# Shaping a minibinder against ribonuclease VapC

How does a small helical protein grip a surface where oily side chains sit beside acidic ones? The site on ribonuclease VapC from Cytophagia poses this problem: a binder must cover leucines and aromatic rings without stranding nearby carboxylates away from water.

Target sequence: MKYRLYDTSAWIDFRKNVASALTNQLDEDLLDNLVCICPVIIQEVLQGIREDADFEALKEDFKALKILQLEATEVAVAAAQLYRQLRKKGVTIRKPNDCLIAAYALHFDVELCHNDVDFDQIAAHTDLKIWKPAL

Starting minibinder, 73 residues: QQTLEELEAEFDEAVERSRGGRPEYSDILALRRIAKYLAEIAESSSDPEERRRAERLLARVYYVMAEYRAARQ

In silico complex, binder last:
């Protein structure tokens, strides 16, 4: 059984009920219990929620998913090394948290489902597995 | 932790919201949580009647999930 990690924008679109190949796959994976999430994505999605009731409901929903856990200092170092390695290859990742998200996906060897070209750049230079929509 | 009664109320509301139409994505996510917590109650509650009620409700949740899956295929 292989979990998929959905990035922050996938969750934002999902909450807005935006139909796309990405949100449809998230919907299918939720029905099949194949969705994981990591702490930085939990923070990025939850911090954008203004209403306390909506915050609490989504928090409980996320706690019920498979949460990818790593020792915080170790994943921070891994993310920093990834950023440095990419910069040495002429690739500058615009969002610092993308390297942190990639570090979780790389460590647990899960496909990353995303809508952000930065992850394509990371995958071009790493073993990061990128989900591709079916035709 | 949510109680069996709270989970049942949430499940009934989610089913009612999708009546006659496609379930919202947020309802699918909530069903995943409801199923997880019902399974935990069914496995570990110290009250045998609570375990049996959780098992029955979980079967209903899986049936609804199967219907949603079939509607997408």

All structures and outcomes here come from computer predictions of the interface, not from measurement. Each candidate is made from the best design so far and compared with it. Residues belong to the binder unless marked as the target's.

## L29→Y/R32→Q

On the second helix, L29 contacts target W11, F14, L30 and D61, while R32 hydrogen-bonds to the backbone of target L30 and L31. Is L29→Y/R32→Q beneficial, detrimental or neutral?

Severely detrimental, by prediction. No reliable bound arrangement emerges. Tyrosine may crowd leucine's space, but the changes cannot be separated.

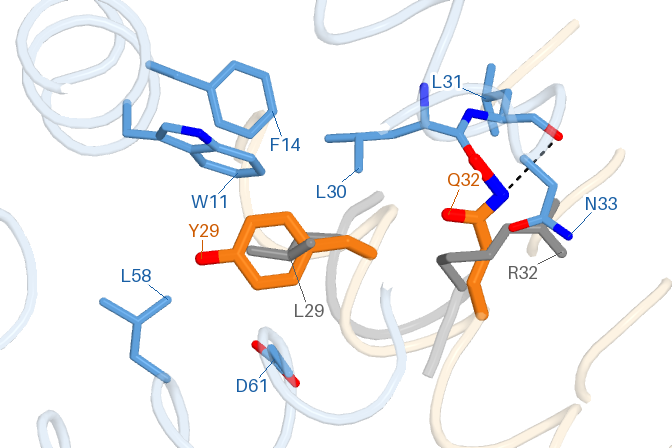
L29→Y/R32→Q near target W11, F14 and L30, with old side chains gray, new ones orange and target residues blue. Here and below, any dashes link polar atoms that lie close in one sampled model; some don't hold up in repeat predictions, and the text doesn't count them.

## L29→Y/Y37→F

L29 sits against the target's aromatic rings, while Y37 only grazes target E60, K63 and A64. Should we worry about L29→Y/Y37→F?

Yes, binding is predicted to worsen greatly, again without a dependable complex. Both candidates share Y29, which casts suspicion on its bulk.

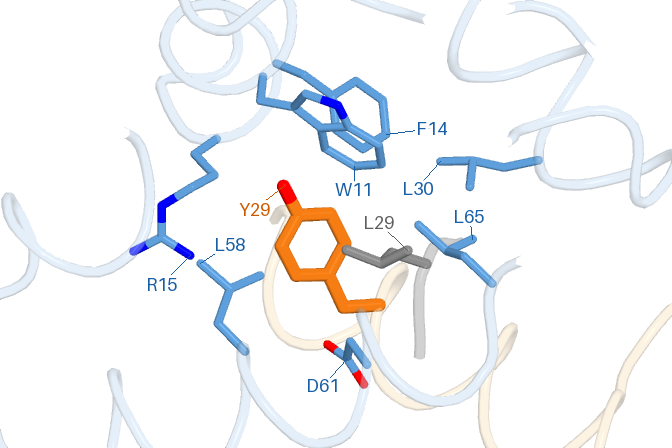
L29→Y near target W11, F14 and L30.

## R69→Y/R72→M

On the third helix, R69 and R72 form salt bridges with target D32 and D27, respectively. Is R69→Y/R72→M an upgrade or a downgrade?

A large predicted downgrade, with no trustworthy placement. Removing both positive charges probably leaves those aspartates without partners.

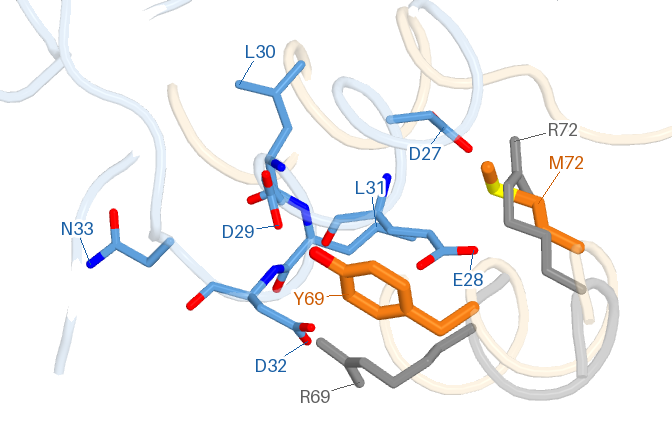
R69→Y/R72→M laid onto the earlier design's pose, near target D27, L31 and D32.

## I28→V

I28, on the second helix, rests against target D27, L30 and L31. Will I28→V let the binder engage more strongly?

Yes, more strongly in the model. Valine keeps both leucines and withdraws from the aspartate, while E24 gains a hydrogen bond to target N17. Less hydrocarbon beside a charge may help. This becomes the best design so far.

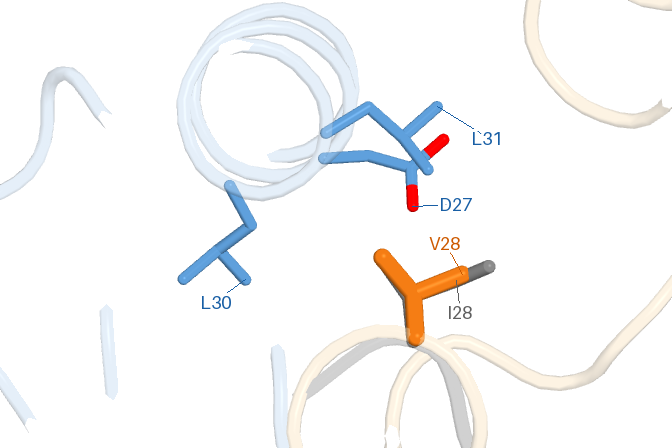
I28→V beside target D27, L30 and L31.

## L29→M/R33→Y

L29 meets the target's aromatic patch, and R33, a turn along, forms a salt bridge with target D61. Is L29→M/R33→Y likely to make the binder stickier?

No, it is predicted to be far less sticky. M29 loses target F14 and Y33 loses the salt bridge; either could contribute.

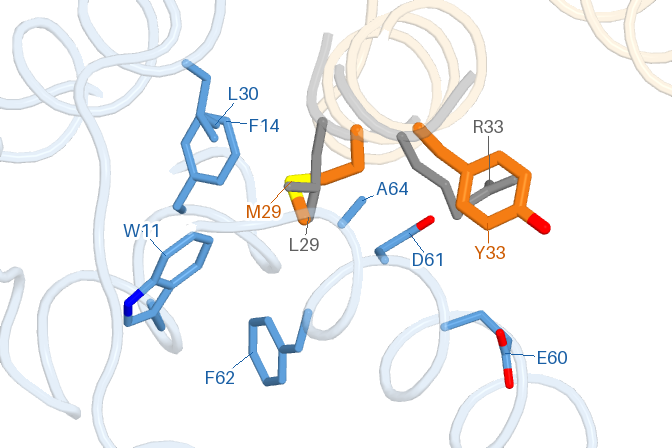
L29→M/R33→Y near target W11, F14 and D61.

## Y25→N/S26→K

Early in the second helix, Y25 spreads across target F14, N17, T23 and D27, and S26 brushes target F14. How does Y25→N/S26→K affect predicted affinity?

It rises. N25 hydrogen-bonds to the backbone of target F14 and retains a backbone bond to target N17, while K26 finds no lasting partner. A compact amide may suit this edge, though neither change is isolated. Both carry forward.

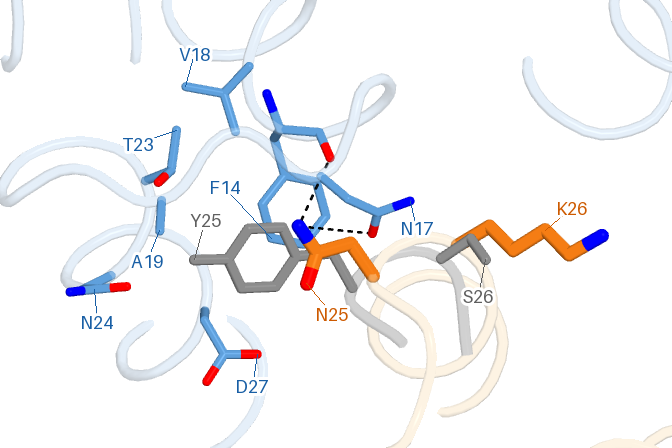
Y25→N/S26→K near target F14, N17 and T23.

## R32→H/Y37→N

R32 bonds to the backbone of target L30 and L31, and Y37 now leans on target A64. Does R32→H/Y37→N help, hurt or do neither?

It hurts predicted binding. H32 bonds to target N33 instead and touches target L65, while N37 falls away. The lost backbone bonds or the lost ring could be responsible.

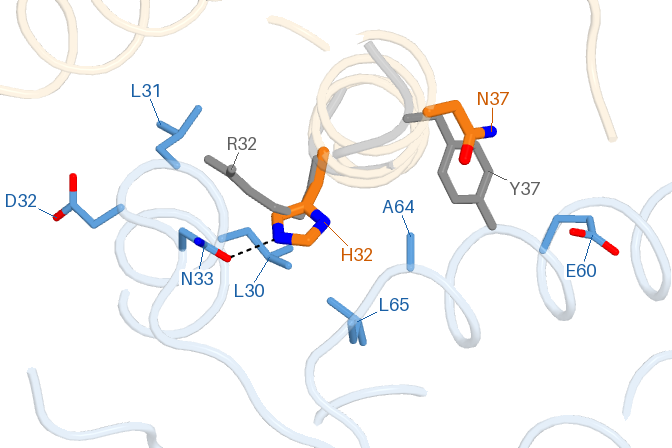
R32→H/Y37→N near target N33, A64 and L65.

## R33→E

R33 lies along target E60, D61 and A64, pairing with the aspartate. Is R33→E cause for concern?

Yes, binding is expected to weaken sharply. Glutamate puts negative charge beside both target acids, probably turning attraction into repulsion. Contacts with target N17 and L31 also loosen.

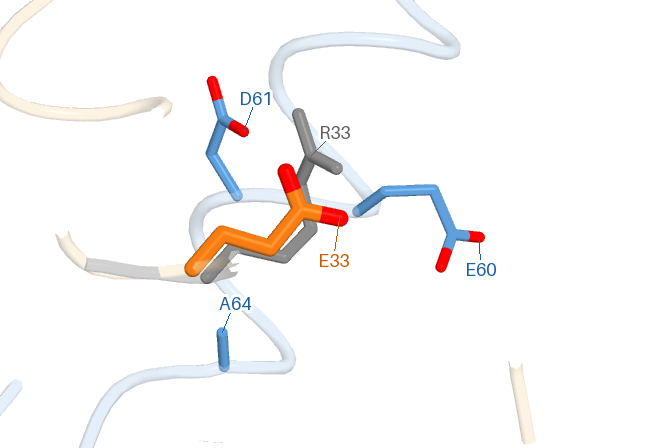
R33→E facing target E60, D61 and A64.

## R69→K

R69 touches target L31 and pairs with target D32. Does R69→K move the design up or down?

Neither; it is a predicted sideways move and is not kept. Lysine preserves both interactions, suggesting that either long, positive side chain serves.

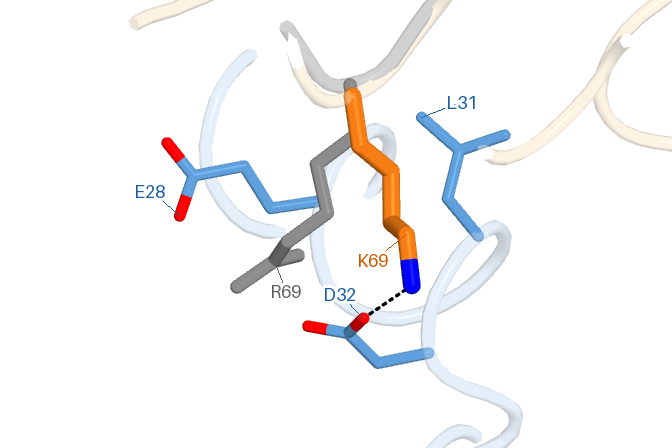
R69→K beside target L31 and D32.

## R32→H/K36→Q

Both residues bond to target backbone, R32 at L30 and L31, and K36 at A64. Will R32→H/K36→Q tighten the grip?

No, the modelled grip is about the same, so neither is adopted. Q36 makes only glancing contact, while H32 bonds to target N33 and meets target L30, A64 and L65, perhaps compensating. Histidine's acceptability here shifts suspicion toward Y37→N in the earlier pair.

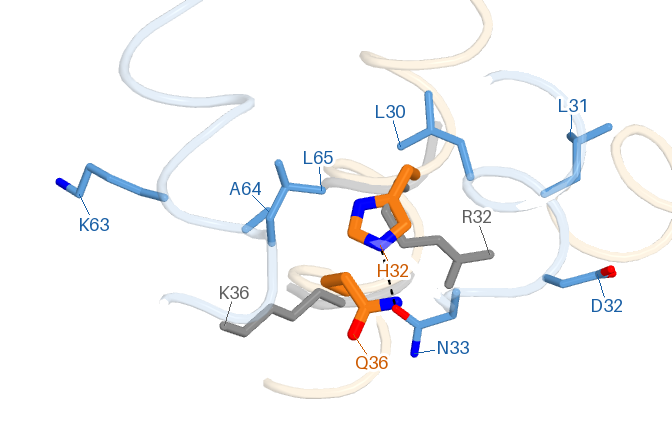
R32→H/K36→Q near target L30, N33 and A64.

## A30→L

A30, on the second helix, scarcely reaches target D61. Would A30→L add stickiness?

No, predicted binding is unchanged, and alanine stays. Leucine makes equally little contact, so its extra surface apparently goes unused.

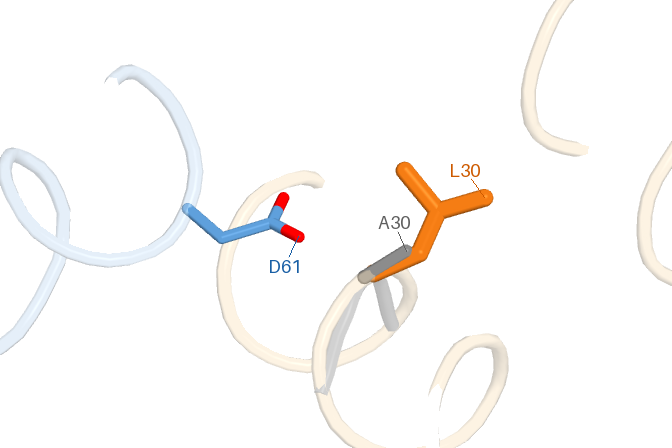
A30→L near target D61.

## R32→M/R33→L

R32 supplies hydrogen bonds to the target backbone, and R33 the salt bridge to target D61. What happens to predicted affinity with R32→M/R33→L?

It falls steeply. M32 touches target L30, and L33 lies against target E60, D61, K63 and A64, but the polar links vanish. L29 shifts toward target F62 and L65. Oily contact seems a poor substitute for charge pairing.

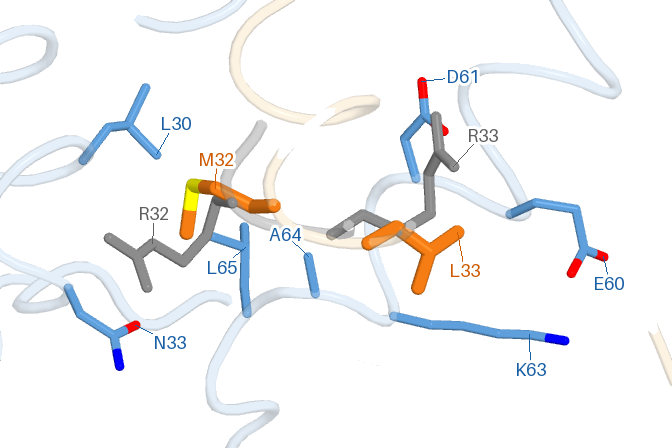
R32→M/R33→L near target L30, E60 and D61.

## R33→N

R33 offers both length and charge to target E60 and D61. Is R33→N favorable, unfavorable or neutral?

Strongly unfavorable in the prediction. Asparagine still touches target D61 and A64 but forms no salt bridge, and R32 loses its backbone bonds. Since even a neutral replacement fares badly, arginine's charge and reach probably matter in themselves.

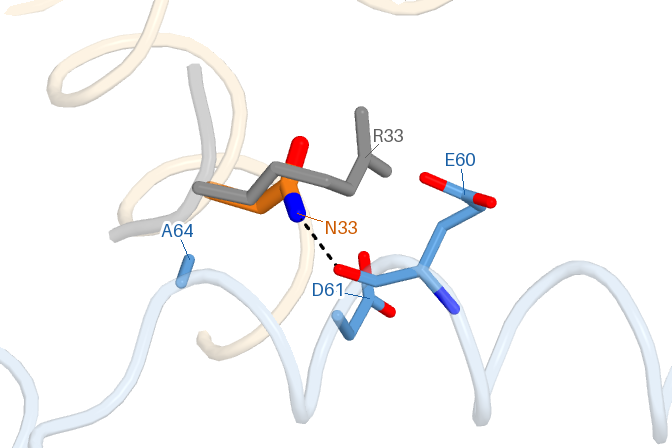
R33→N beside target E60, D61 and A64.

## N25→E/V28→T

N25 hydrogen-bonds with target F14 and N17, and V28 sits on target L30 and L31. Should N25→E/V28→T worry us?

Yes, predicted binding worsens. E25 retains only contact with target F14, while T28 adds a hydrogen bond to target D27. Glutamate cannot donate a bond as the amide does, and threonine puts a hydroxyl near leucines; either may cost something.

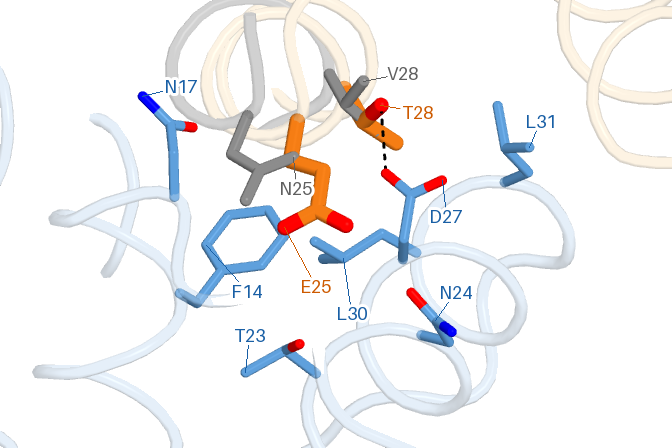
N25→E/V28→T near target F14, N17 and D27.

## V28→I/Y68→F

V28 and Y68 meet target L31 from different helices. Is V28→I/Y68→F a step forward or back?

Neither, by prediction, and it is set aside. I28 regains target D27, F68 largely leaves target L31, and L29 recovers target F14. Valine's earlier advantage may therefore depend on its surroundings.

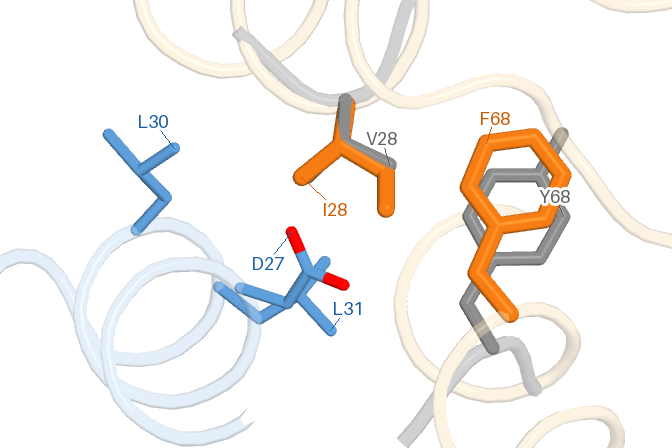
V28→I/Y68→F near target D27, L30 and L31.

## Y37→K/R72→H

Y37 rests on target A64, while R72 touches target L31 and pairs with target D27. Does Y37→K/R72→H strengthen engagement?

No, computed engagement weakens. K37 just skims target E60, and H72 trades the salt bridge for a hydrogen bond. Losses at both ends of the interface plausibly contribute.

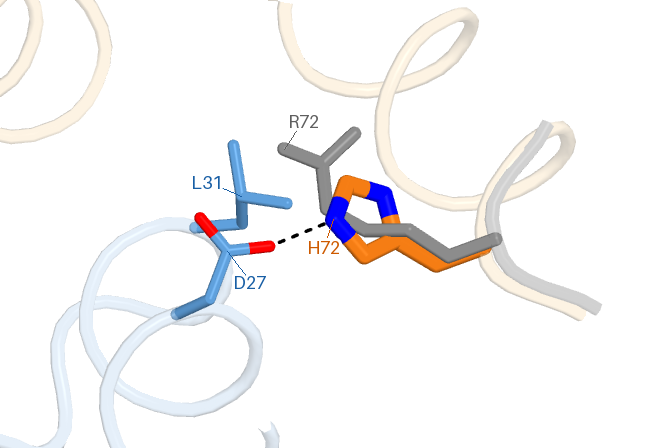
R72→H beside target D27 and L31.

## E24→D/R32→T

E24, in a loop, hardly contacts target N17, while R32 bonds to the backbone of target L30 and L31. Is E24→D/R32→T likely to be stickier?

No, it is expected to bind about as well and is not retained. T32 gives up those bonds, while D24 gains one to target N17, possibly offsetting the loss.

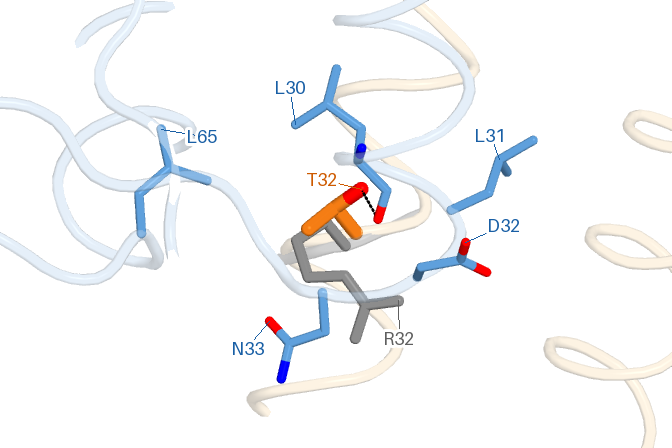
R32→T near target L30, L31 and L65.

## R69→G/R72→V

These arginines flank target L31 and pair with target D32 and D27. Where does R69→G/R72→V take predicted affinity?

Down. G69 makes marginal contact with target L31, and V72 has no stable partner. Both salt bridges disappear, a likely cause, and glycine may also loosen the helix.

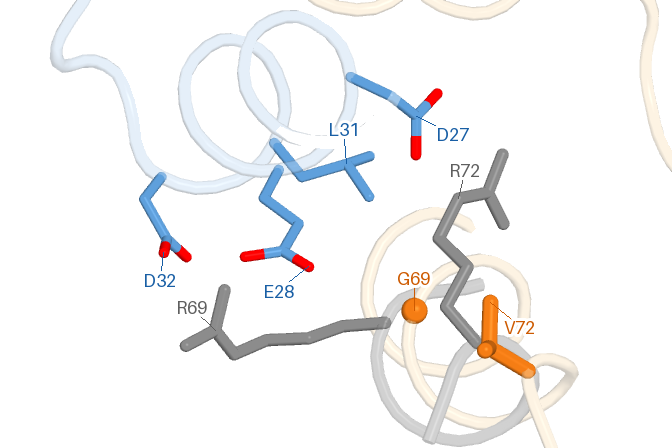
R69→G/R72→V near target D27, L31 and D32.

## K36→Q/R69→K

K36 bonds to the backbone of target A64, and R69 pairs with target D32. Is K36→Q/R69→K beneficial, detrimental or neutral?

Beneficial, as modelled, and both changes are kept. Q36 rests on target A64 without the bond, K69 keeps the salt bridge and fits closer against target D32, and R32 adds contact with target L30. Both changes appeared earlier in neutral candidates, so these small shifts do not fully explain the gain.

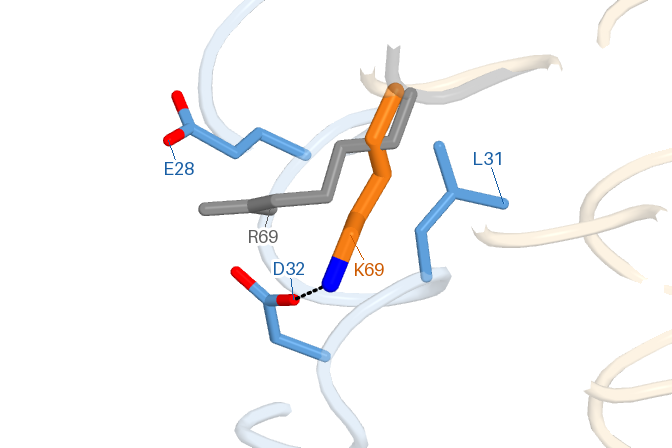
R69→K near target E28, L31 and D32.

## What does this target want from a binder?

The best design overall carries Y25→N/S26→K/I28→V/K36→Q/R69→K. It is predicted to bind far better than the start, with a confidently modelled interface.

Final sequence: QQTLEELEAEFDEAVERSRGGRPENKDVLALRRIAQYLAEIAESSSDPEERRRAERLLARVYYVMAEYKAARQ

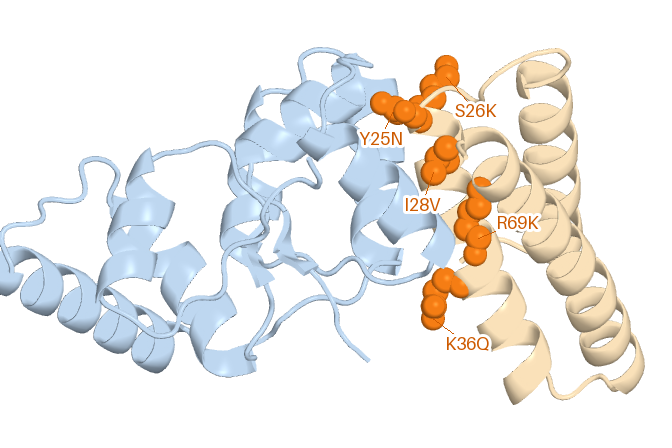
The final complex, with the target pale blue, the binder pale orange and side chains that differ from the start as orange spheres.

The predictions favor a closely fitted hydrophobic center. L29 meets target W11 and L30, V28 covers target L30 and L31, and M65 and Y68 also surround target L31. Every candidate replacing L29 does much worse, though each has a second change.

Around that center they favor long, positive side chains: R33 for target D61, lysine or arginine at 69 for target D32, and R72 for target D27, joined in the final model by R22. The evidence is clearest for R33. At the edges, they favor a compact amide at 25 for the backbone of target F14, and keeping the Y37 ring on target A64. Positions 30, 32 and 36 appear more forgiving.

They disfavor tyrosine at 29, acidic or neutral replacements at 33, and removing the positive charges at 69 and 72 together.